Substitutions in a nanobody against a Sulfolobaceae glycosyltransferase 2-like domain-containing protein

Target sequence: MVFISVIITAHDRKDYLMQAVDSVLNQTLPKTEYEVIVVKNFDEYTKELEKKGVKVIVTSDKELGKKIVLGAQEAKGDIISLLEDDDLFLPKKLEKIKKIFQKKR

Starting nanobody, numbered sequentially rather than by an antibody scheme: EVQLVESGGGLVQAGGSLRLSCAASGSVSNYKMTGWYRQAPGKQRVVVASITGGGRIDYSNSVKGRFTISRDNAKNTVYLQMNSLKPEDTAVYYCWLIPADGLLYWGQGTQVTVSS

Predicted starting complex, target first:
């Protein structure tokens, strides 16, 4: 079974983060087949995200690459997909990723 | 679709040097980020070095001053020059790349063993 980790990185754009998170939480892929990890350099929204079942990493690192790596170190997925906080996933994004990687195996 | 193939690992004495190479196939000219991580038996992945599409380079503290990451864009190849190797550098080294599609790709890994 393919498990997907979605890493959402956030930097100072607090207003857009929740929309990005919601786009990942509203996927056609069953929630048992993926996890969501938010890596951000600010503490706002941590409790709200955790209430939604999202794993949150707060770091002093502002650099995108370090935030991606911090998320990847905690990721349990066979596949890691990145979403930046100013973007959105379409509802079938994770389902399509799963199908592509199942064909390779 | 991206495929990554590592090479250059092996057995080396402490204080020695190795150069790892990672050749990428597929459409990778507009990558977001690439780099190296390592994993020792029974331990979690540890990022060693990274380079962004814009050329920003970062290292973990354990390798600063000893390792150098570089990229040859014409060959779609990223390198890790490892100098002053220590036994604690022993691990399987994986290259990784995030192209514009946002997916993380990694290779098969290459074993580096540093004897005391």
């Amino acid at each position: 079974m393919v498990f997907i980790s979605v890493i959402i990185t956030a930097h100072d754009r607090k207003d857009y983060l929740m929309q990005a998170v919601d786009s990942v939480l509203n996927q056609t892929l069953p929630k048992t087949e993926y996890e969501v990890i938010v890596v951000k350099n600010f503490d706002e929204y941590t409790k709200e995200l955790e209430k939604k079942g999202v794993k949150v990493i707060v770091t002093s690192d502002k650099e995108l690459g370090k935030k991606i790596v911090l998320g990847a170190q905690e990721a349990k997925g066979d596949i890691i997909s990145l979403l930046e906080d100013d973007d959105l996933f379409l509802p079938k994004k994770l389902e399509k990723i799963k199908k592509i990687f199942q064909k390779k195996r | 679709e991206v495929q990554l193939v590592e090479s250059g690992g092996g057995l080396v004495q402490a204080g020695g040097s190795l150069r790892l190479s990672c050749a990428a196939s597929g459409s990778v000219s507009n990558y977001k980020m690439t780099g190296w991580y390592r994993q020792a038996p029974g331990k979690q992945r540890v990022v060693v070095a990274s380079i962004t599409g814009g050329g920003r380079i970062d290292y973990s503290n354990s390798v600063k001053g000893r390792f150098t990451i570089s990229r040859d864009n014409a060959k779609n190849t990223v390198y890790l020059q490892m100098n002053s190797l220590k036994p604690e550098d022993t691990a399987v080294y994986y290259c990784w790349l995030i192209p514009a599609d946002g997916l993380l790709y990694w290779g098969q890994g290459t074993q580096v063993t540093v004897s005391s």

All structures and outcomes here are computed, and none comes from a binding measurement.

Round 1. With R56N and D58A in CDR2 and G102F in CDR3, the starting design is predicted to remain the better binder. Originally, R56 forms a salt bridge with target E63, D58 lies against target K66, and G102 makes a backbone hydrogen bond with target L82. The variant has no reliable binding pose, so no single substitution can be blamed, and all are discarded.

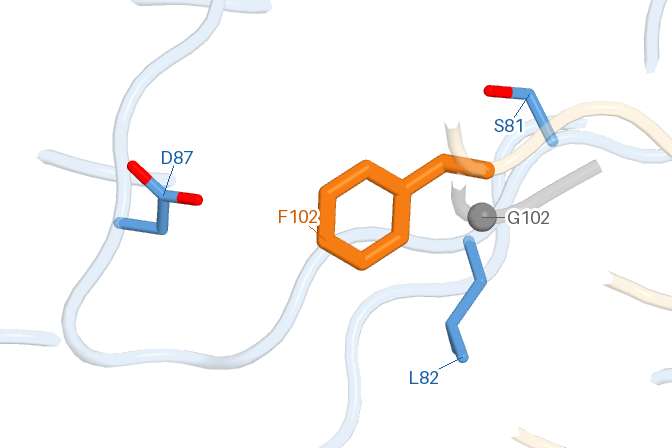
G102F beside target S81, L82 and D87, with the old side chain gray, the new one orange and target residues blue. Here and below, any dashes link polar atoms that lie close in one sampled model; the discussion ignores those that don't recur across predictions.

Round 2. The CDR3 substitutions D101Y and L103W seem, in the model, to hurt binding greatly. Binder D101 only grazes target K93, whereas L103 rests against target S81, I97 and F101. Tryptophan may be too large for that site, but the variant cannot be placed with confidence and the tyrosine may also contribute. Neither is kept.

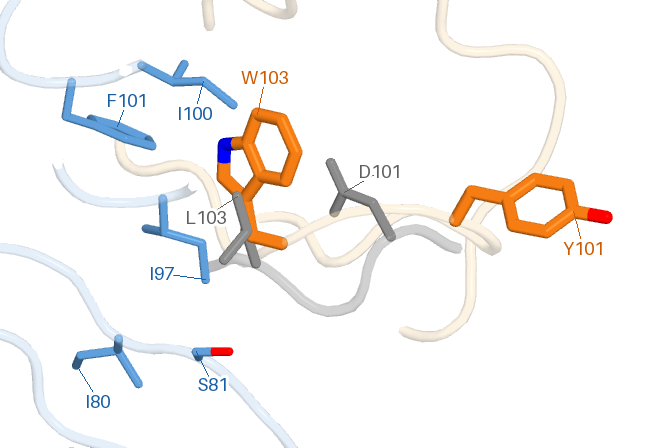
L103W and D101Y overlaid on the earlier pose, with target I80, S81, I97, I100 and F101.

Round 3. With W96L and L104M in CDR3, the nanobody is predicted to bind more tightly. Position 96 stays marginal, brushing target I68 instead of V69. M104 preserves the backbone hydrogen bond and packing with target I80 and also reaches I68. The longer, flexible methionine may fill this hydrophobic surface better, although its effect is not separated from that of W96L. Both are carried forward.

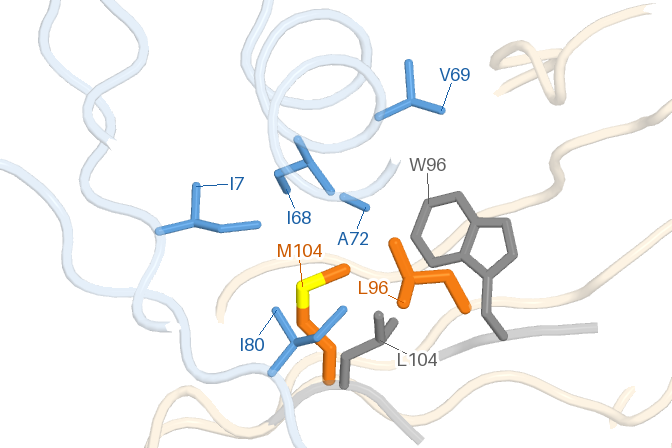
L104M and W96L with target I7, I68, V69, A72 and I80.

Round 4. Once R56S, I98V and Y105F are introduced, the nanobody becomes a much tighter binder in the prediction. R56 has no steady contact in the preceding design, whereas S56 hydrogen-bonds to target E63. V98 keeps target I68 but gives up L82. Y105 scarcely reaches target F101, while F105 packs against I79, F101 and K104, suggesting that this largely nonpolar patch prefers a ring without a hydroxyl. Elsewhere, binder D58 gains a salt bridge with target K66 and K32 meets target L64, while L103 loses target S81 and F101. The three substitutions share the credit and join the best design so far.

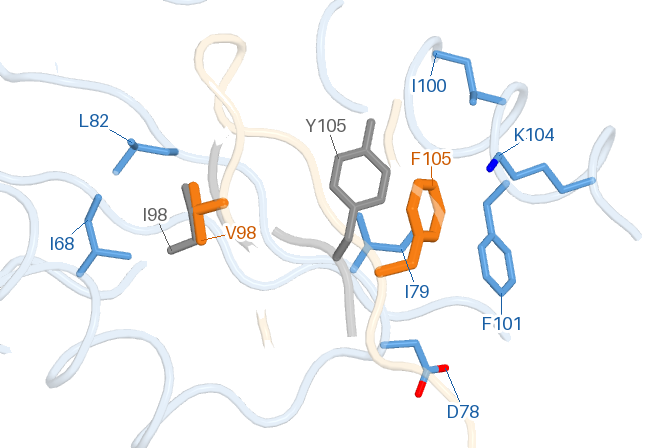
Y105F and I98V with target I68, I79, L82, I100, F101 and K104, the old binder overlaid on the new pose.

Round 5. If L96F is made, the best design so far is predicted to remain by far the better binder. L96 lightly touches target A72 and I80, but phenylalanine finds no stable contact. Binder K32 also loses target L64 and I68, and framework Y37 loses its hydrogen bond to the backbone of target V69. The rigid ring may disturb how the surrounding surface seats. Leucine stays.

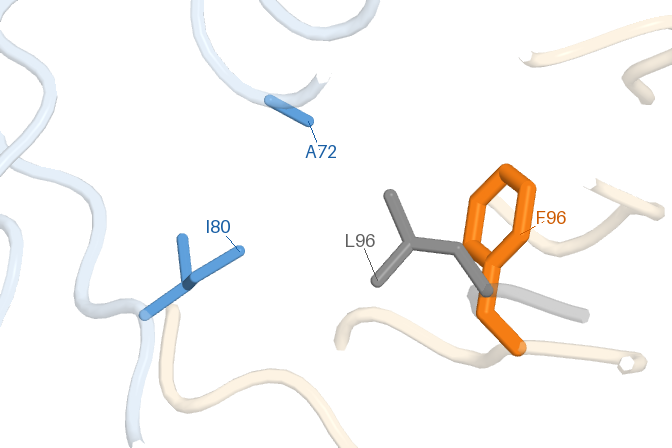
L96F with target A72 and I80.

Round 6. Together, T52M, D58L and G102N appear to hurt predicted binding. M52 still packs on target E63, G65 and K66 but lacks the threonine's hydrogen bond to E63, and L58 forfeits the salt bridge with K66. N102 retains the backbone bond to target L82 and adds packing there. Binder S56 also loses its bond to E63, so depleted polar pairing in CDR2 is a plausible cause. The set is dropped.

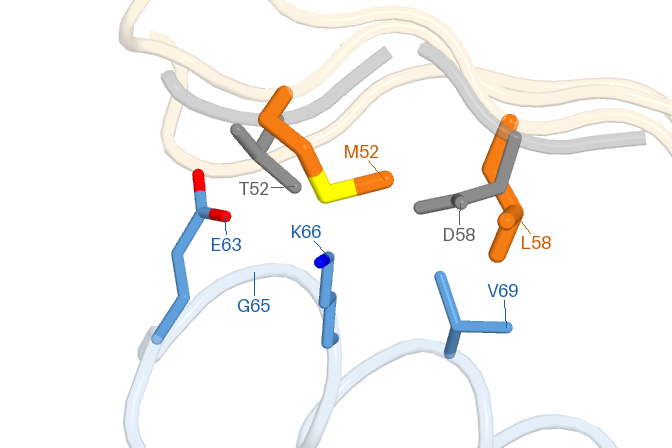
T52M and D58L with target E63, G65, K66 and V69.

Round 7. With T52W alone, the nanobody is expected to bind far more loosely. Tryptophan covers the same target residues, E63, G65 and K66, without the hydrogen bond to E63. Binder S56 loses its own bond to E63, and M33 loses target G65. A small hydroxyl-bearing residue apparently serves this site better than bulk, and T52 is retained.

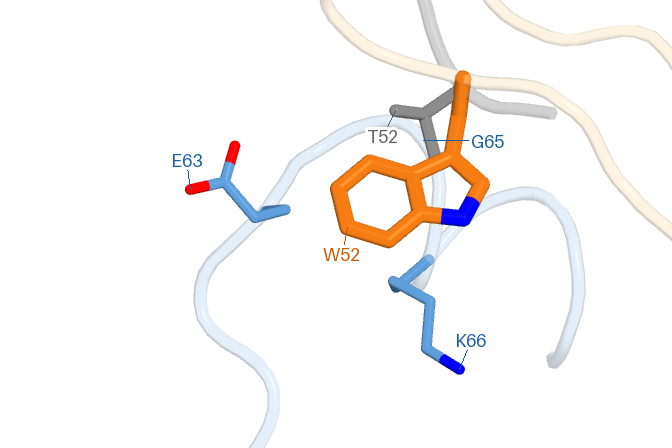
T52W with target E63, G65 and K66.

Round 8. Once S50M, S56W and L96W are introduced, the design becomes a much weaker predicted binder. All three enlarge small or medium residues: S50 near target V69, S56 bonded to target E63, and L96 near target A72 and I80. Crowding is plausible, but no dependable pose emerges to show where. None is adopted.

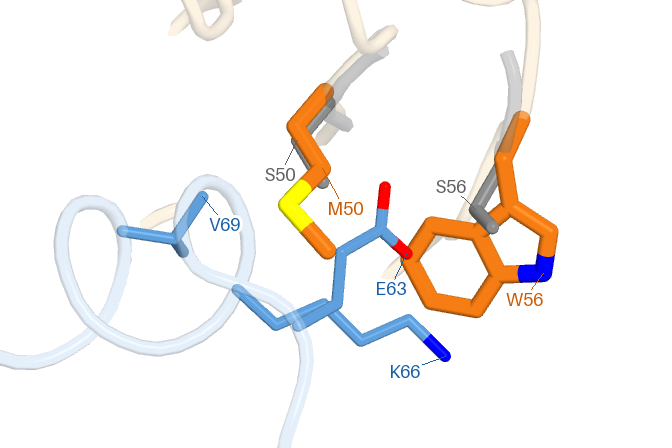
S56W and S50M overlaid on the earlier pose, with target E63, K66 and V69.

Round 9. If L103K is made, the best design so far is expected to remain much the stronger binder. The leucine packs against target I97, and with lysine the model finds no convincing complex. Placing a charge on this hydrophobic surface is probably costly. Considered with round 2, this suggests a need for a nonpolar residue of moderate size, and L103 stays.

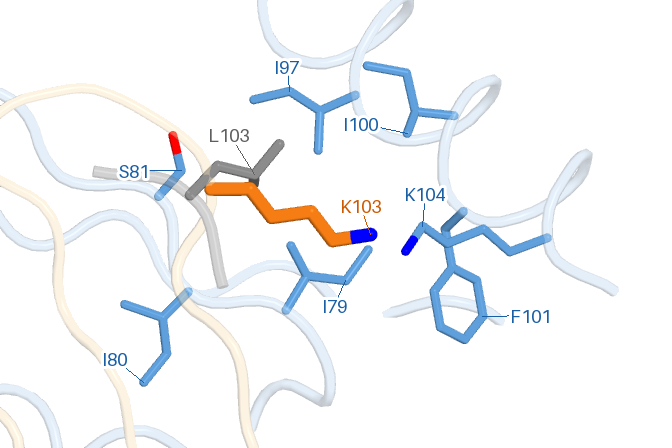
L103K overlaid on the earlier pose, with target I80, S81, I97, I100 and F101.

Round 10. M33L, S56Y and G102F together seem very harmful to modelled binding. In CDR1, L33 keeps target I68 and V69 but loses G65. Y56 trades the hydrogen bond to target E63 for a glancing contact with K66, and F102 loses the backbone bond to target L82. Binder K32 also stops packing on target L64, I68 and L82. The losses span all three loops, and the set is rejected.

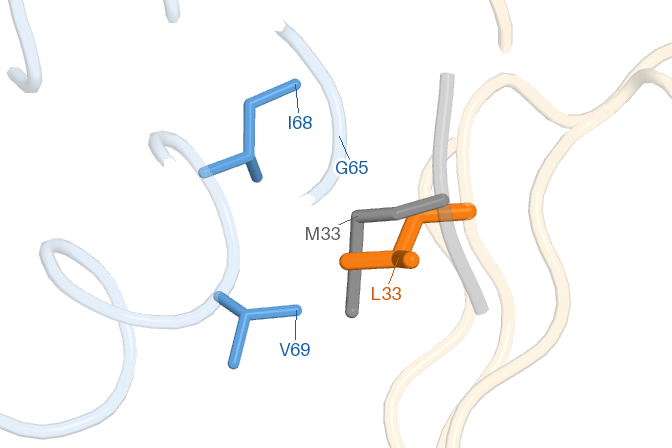
M33L with target G65, I68 and V69.

Round 11. With S50G, G102P and L103R, the nanobody is predicted to bind far more loosely, and its pose is unresolved. S50G removes a side chain that only skims target V69. Proline lacks the amide hydrogen for donating a backbone bond and could disrupt pairing with target L82, while arginine brings a charge toward target I97, as lysine does in round 9. Any might contribute, and none is kept.

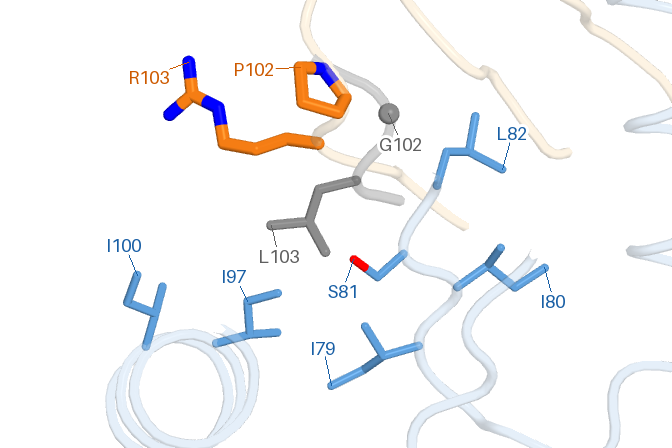
G102P and L103R with target I80, S81, L82, I97 and I100.

Round 12. Once G102A is introduced alone, the nanobody becomes a weaker binder in the model. Alanine keeps the backbone bond to target L82 and adds packing against it. Binder L103 regains target S81, while K32 loses target L64. These contacts do not clearly explain the decline; the loop may need a backbone shape that glycine adopts most easily. G102 remains.

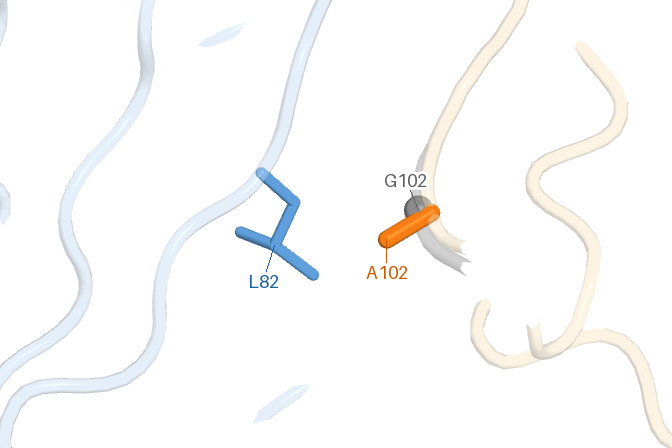
G102A with target L82.

Round 13. If S56W is made on its own, the best design so far stays the better predicted binder. Tryptophan lies against target K66 but gives up the hydrogen bond to E63, and the packing apparently does not compensate. The decline is milder than in round 8, implying that the other substitutions there add to the damage. Serine is retained.

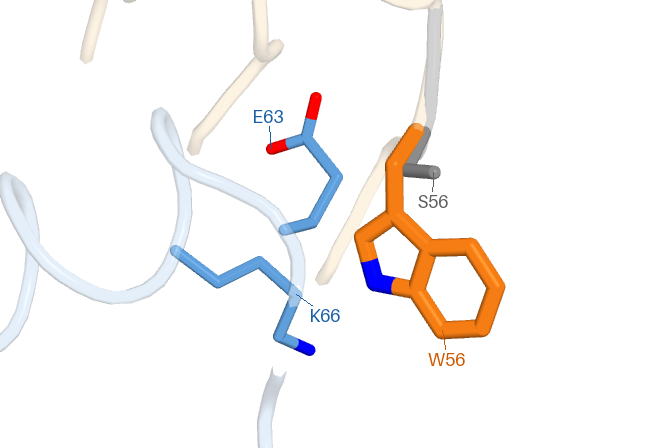
S56W with target E63 and K66.

Round 14. K32Y, S56H and G102Q in combination seem to hurt computed binding. Y32 preserves packing on target L64, I68 and L82 but replaces the salt bridge to E84 with a hydrogen bond. H56 barely reaches target E63, and Q102 loses the backbone bond to L82. New packing by binder S50, V98 and L103 apparently fails to offset these polar losses. The variant is set aside.

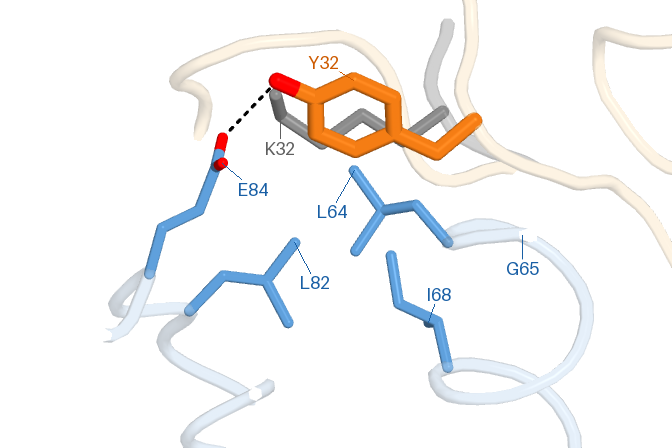
K32Y with target L64, G65, I68, L82 and E84.

Round 15. With S50I, G102L and F105Y, the nanobody is expected to bind much more loosely. The substitutions add bulk near target V69, replace the glycine paired with target L82, and return a hydroxyl to the ring lying on target I79, F101 and K104. Without a trustworthy pose their effects cannot be separated, and none is carried forward.

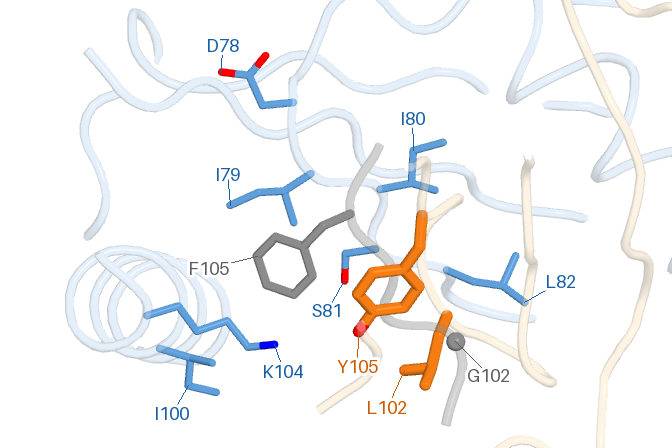
F105Y and G102L overlaid on the earlier pose, with target I79, L82, I100 and K104.

Round 16. Once M33A is introduced, the nanobody becomes a tighter predicted binder. Alanine keeps target G65 and I68 and releases V69. Binder S50 now packs on V69 and L96 on target A72, although E1 loses packing on target K104 and K32 on target L82. The short side chain may let the target helix settle closer, which the leucine of round 10 would not. This becomes the best design so far.

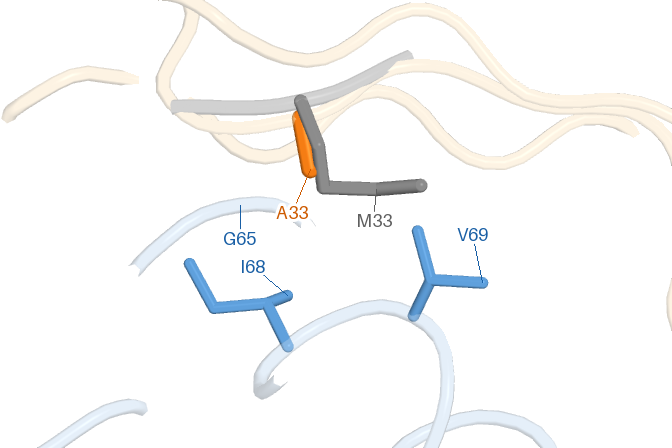
M33A with target G65, I68 and V69.

Round 17. If S50L and D58Y are made, the best design so far is predicted to remain far superior. L50 touches target V69 as serine does, and Y58 abandons the salt bridge with target K66 to pack on V69 too. The pose shifts: binder A33 loses target G65 and I68, and K32 exchanges I68 for L82. Two larger residues at V69 may push the helix away. Both are discarded.

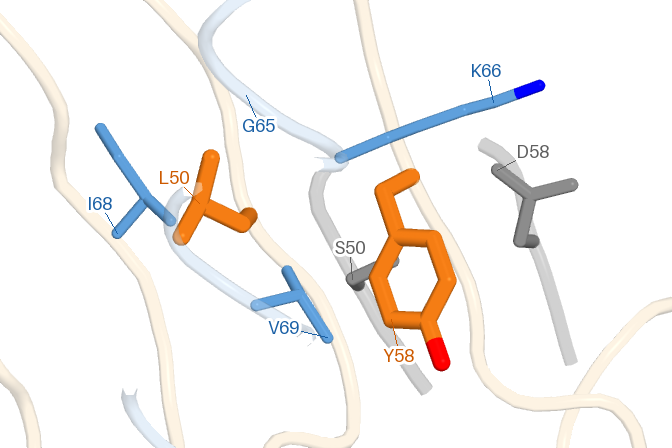
S50L and D58Y with target G65, K66, I68 and V69.

Round 18. S50L, T52N and F105V together seem to hurt modelled binding severely. L50 still meets target V69. N52 retains only packing on target E63, losing the hydrogen bond and the contacts with G65 and K66. V105 reaches target F101 but not I79 or I100, which phenylalanine covers. Binder G54 also loses its backbone bond to E63, and K32 and V98 lose target I68. The set is not adopted.

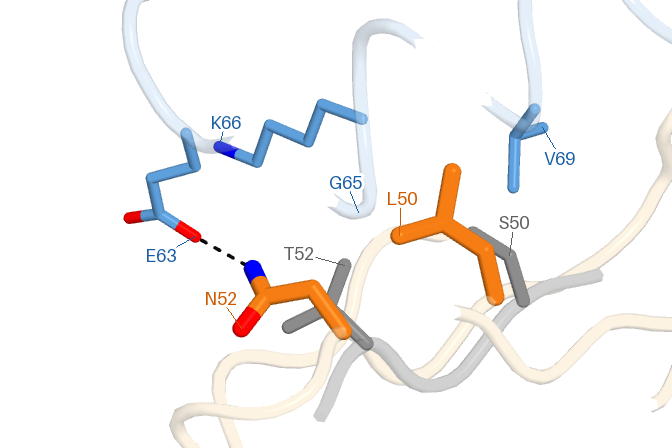
T52N and S50L with target E63, G65, K66 and V69.

The best design overall comes from round 16 and carries M33A, R56S, W96L, I98V, L104M and Y105F. It has a confidently modelled interface and is predicted to bind far better than the starting nanobody.

Final sequence: EVQLVESGGGLVQAGGSLRLSCAASGSVSNYKATGWYRQAPGKQRVVVASITGGGSIDYSNSVKGRFTISRDNAKNTVYLQMNSLKPEDTAVYYCLLVPADGLMFWGQGTQVTVSS

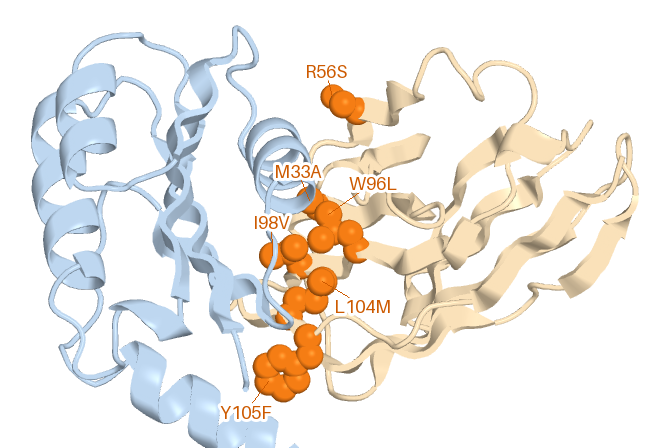
The final complex, with the target pale blue, the binder pale orange and side chains that differ from the start as orange spheres.

The predictions favor a binder that pairs its backbone with the exposed edge of the target's strand. G102, M104 and framework W106 hydrogen-bond to target L82, I80 and D78, respectively. Glycine is preferred at 102, where even alanine is unfavorable. Nonpolar side chains flank this pairing: leucine at 103 against target I97, methionine at 104 against I80, and phenylalanine at 105 across I79, I100 and F101.

Against the target helix spanning G65 to A72, the predictions favor compact residues, namely A33, S50, L96 and V98, with framework Y37 and V47 adding hydrogen bonds and packing. Around target E63 they favor the small hydroxyl side chains of T52 and S56, supported by the G54 backbone. Salt bridges join binder K32 to target E84, D58 to K66, and E1 to K104.

Single substitutions argue against aromatic bulk at 52, 56 and 96, a positive charge at 103, and a side chain at 102. The preferences at 32, 50, 58, 98, 104 and 105 are less certain, because those positions change only in combination with others.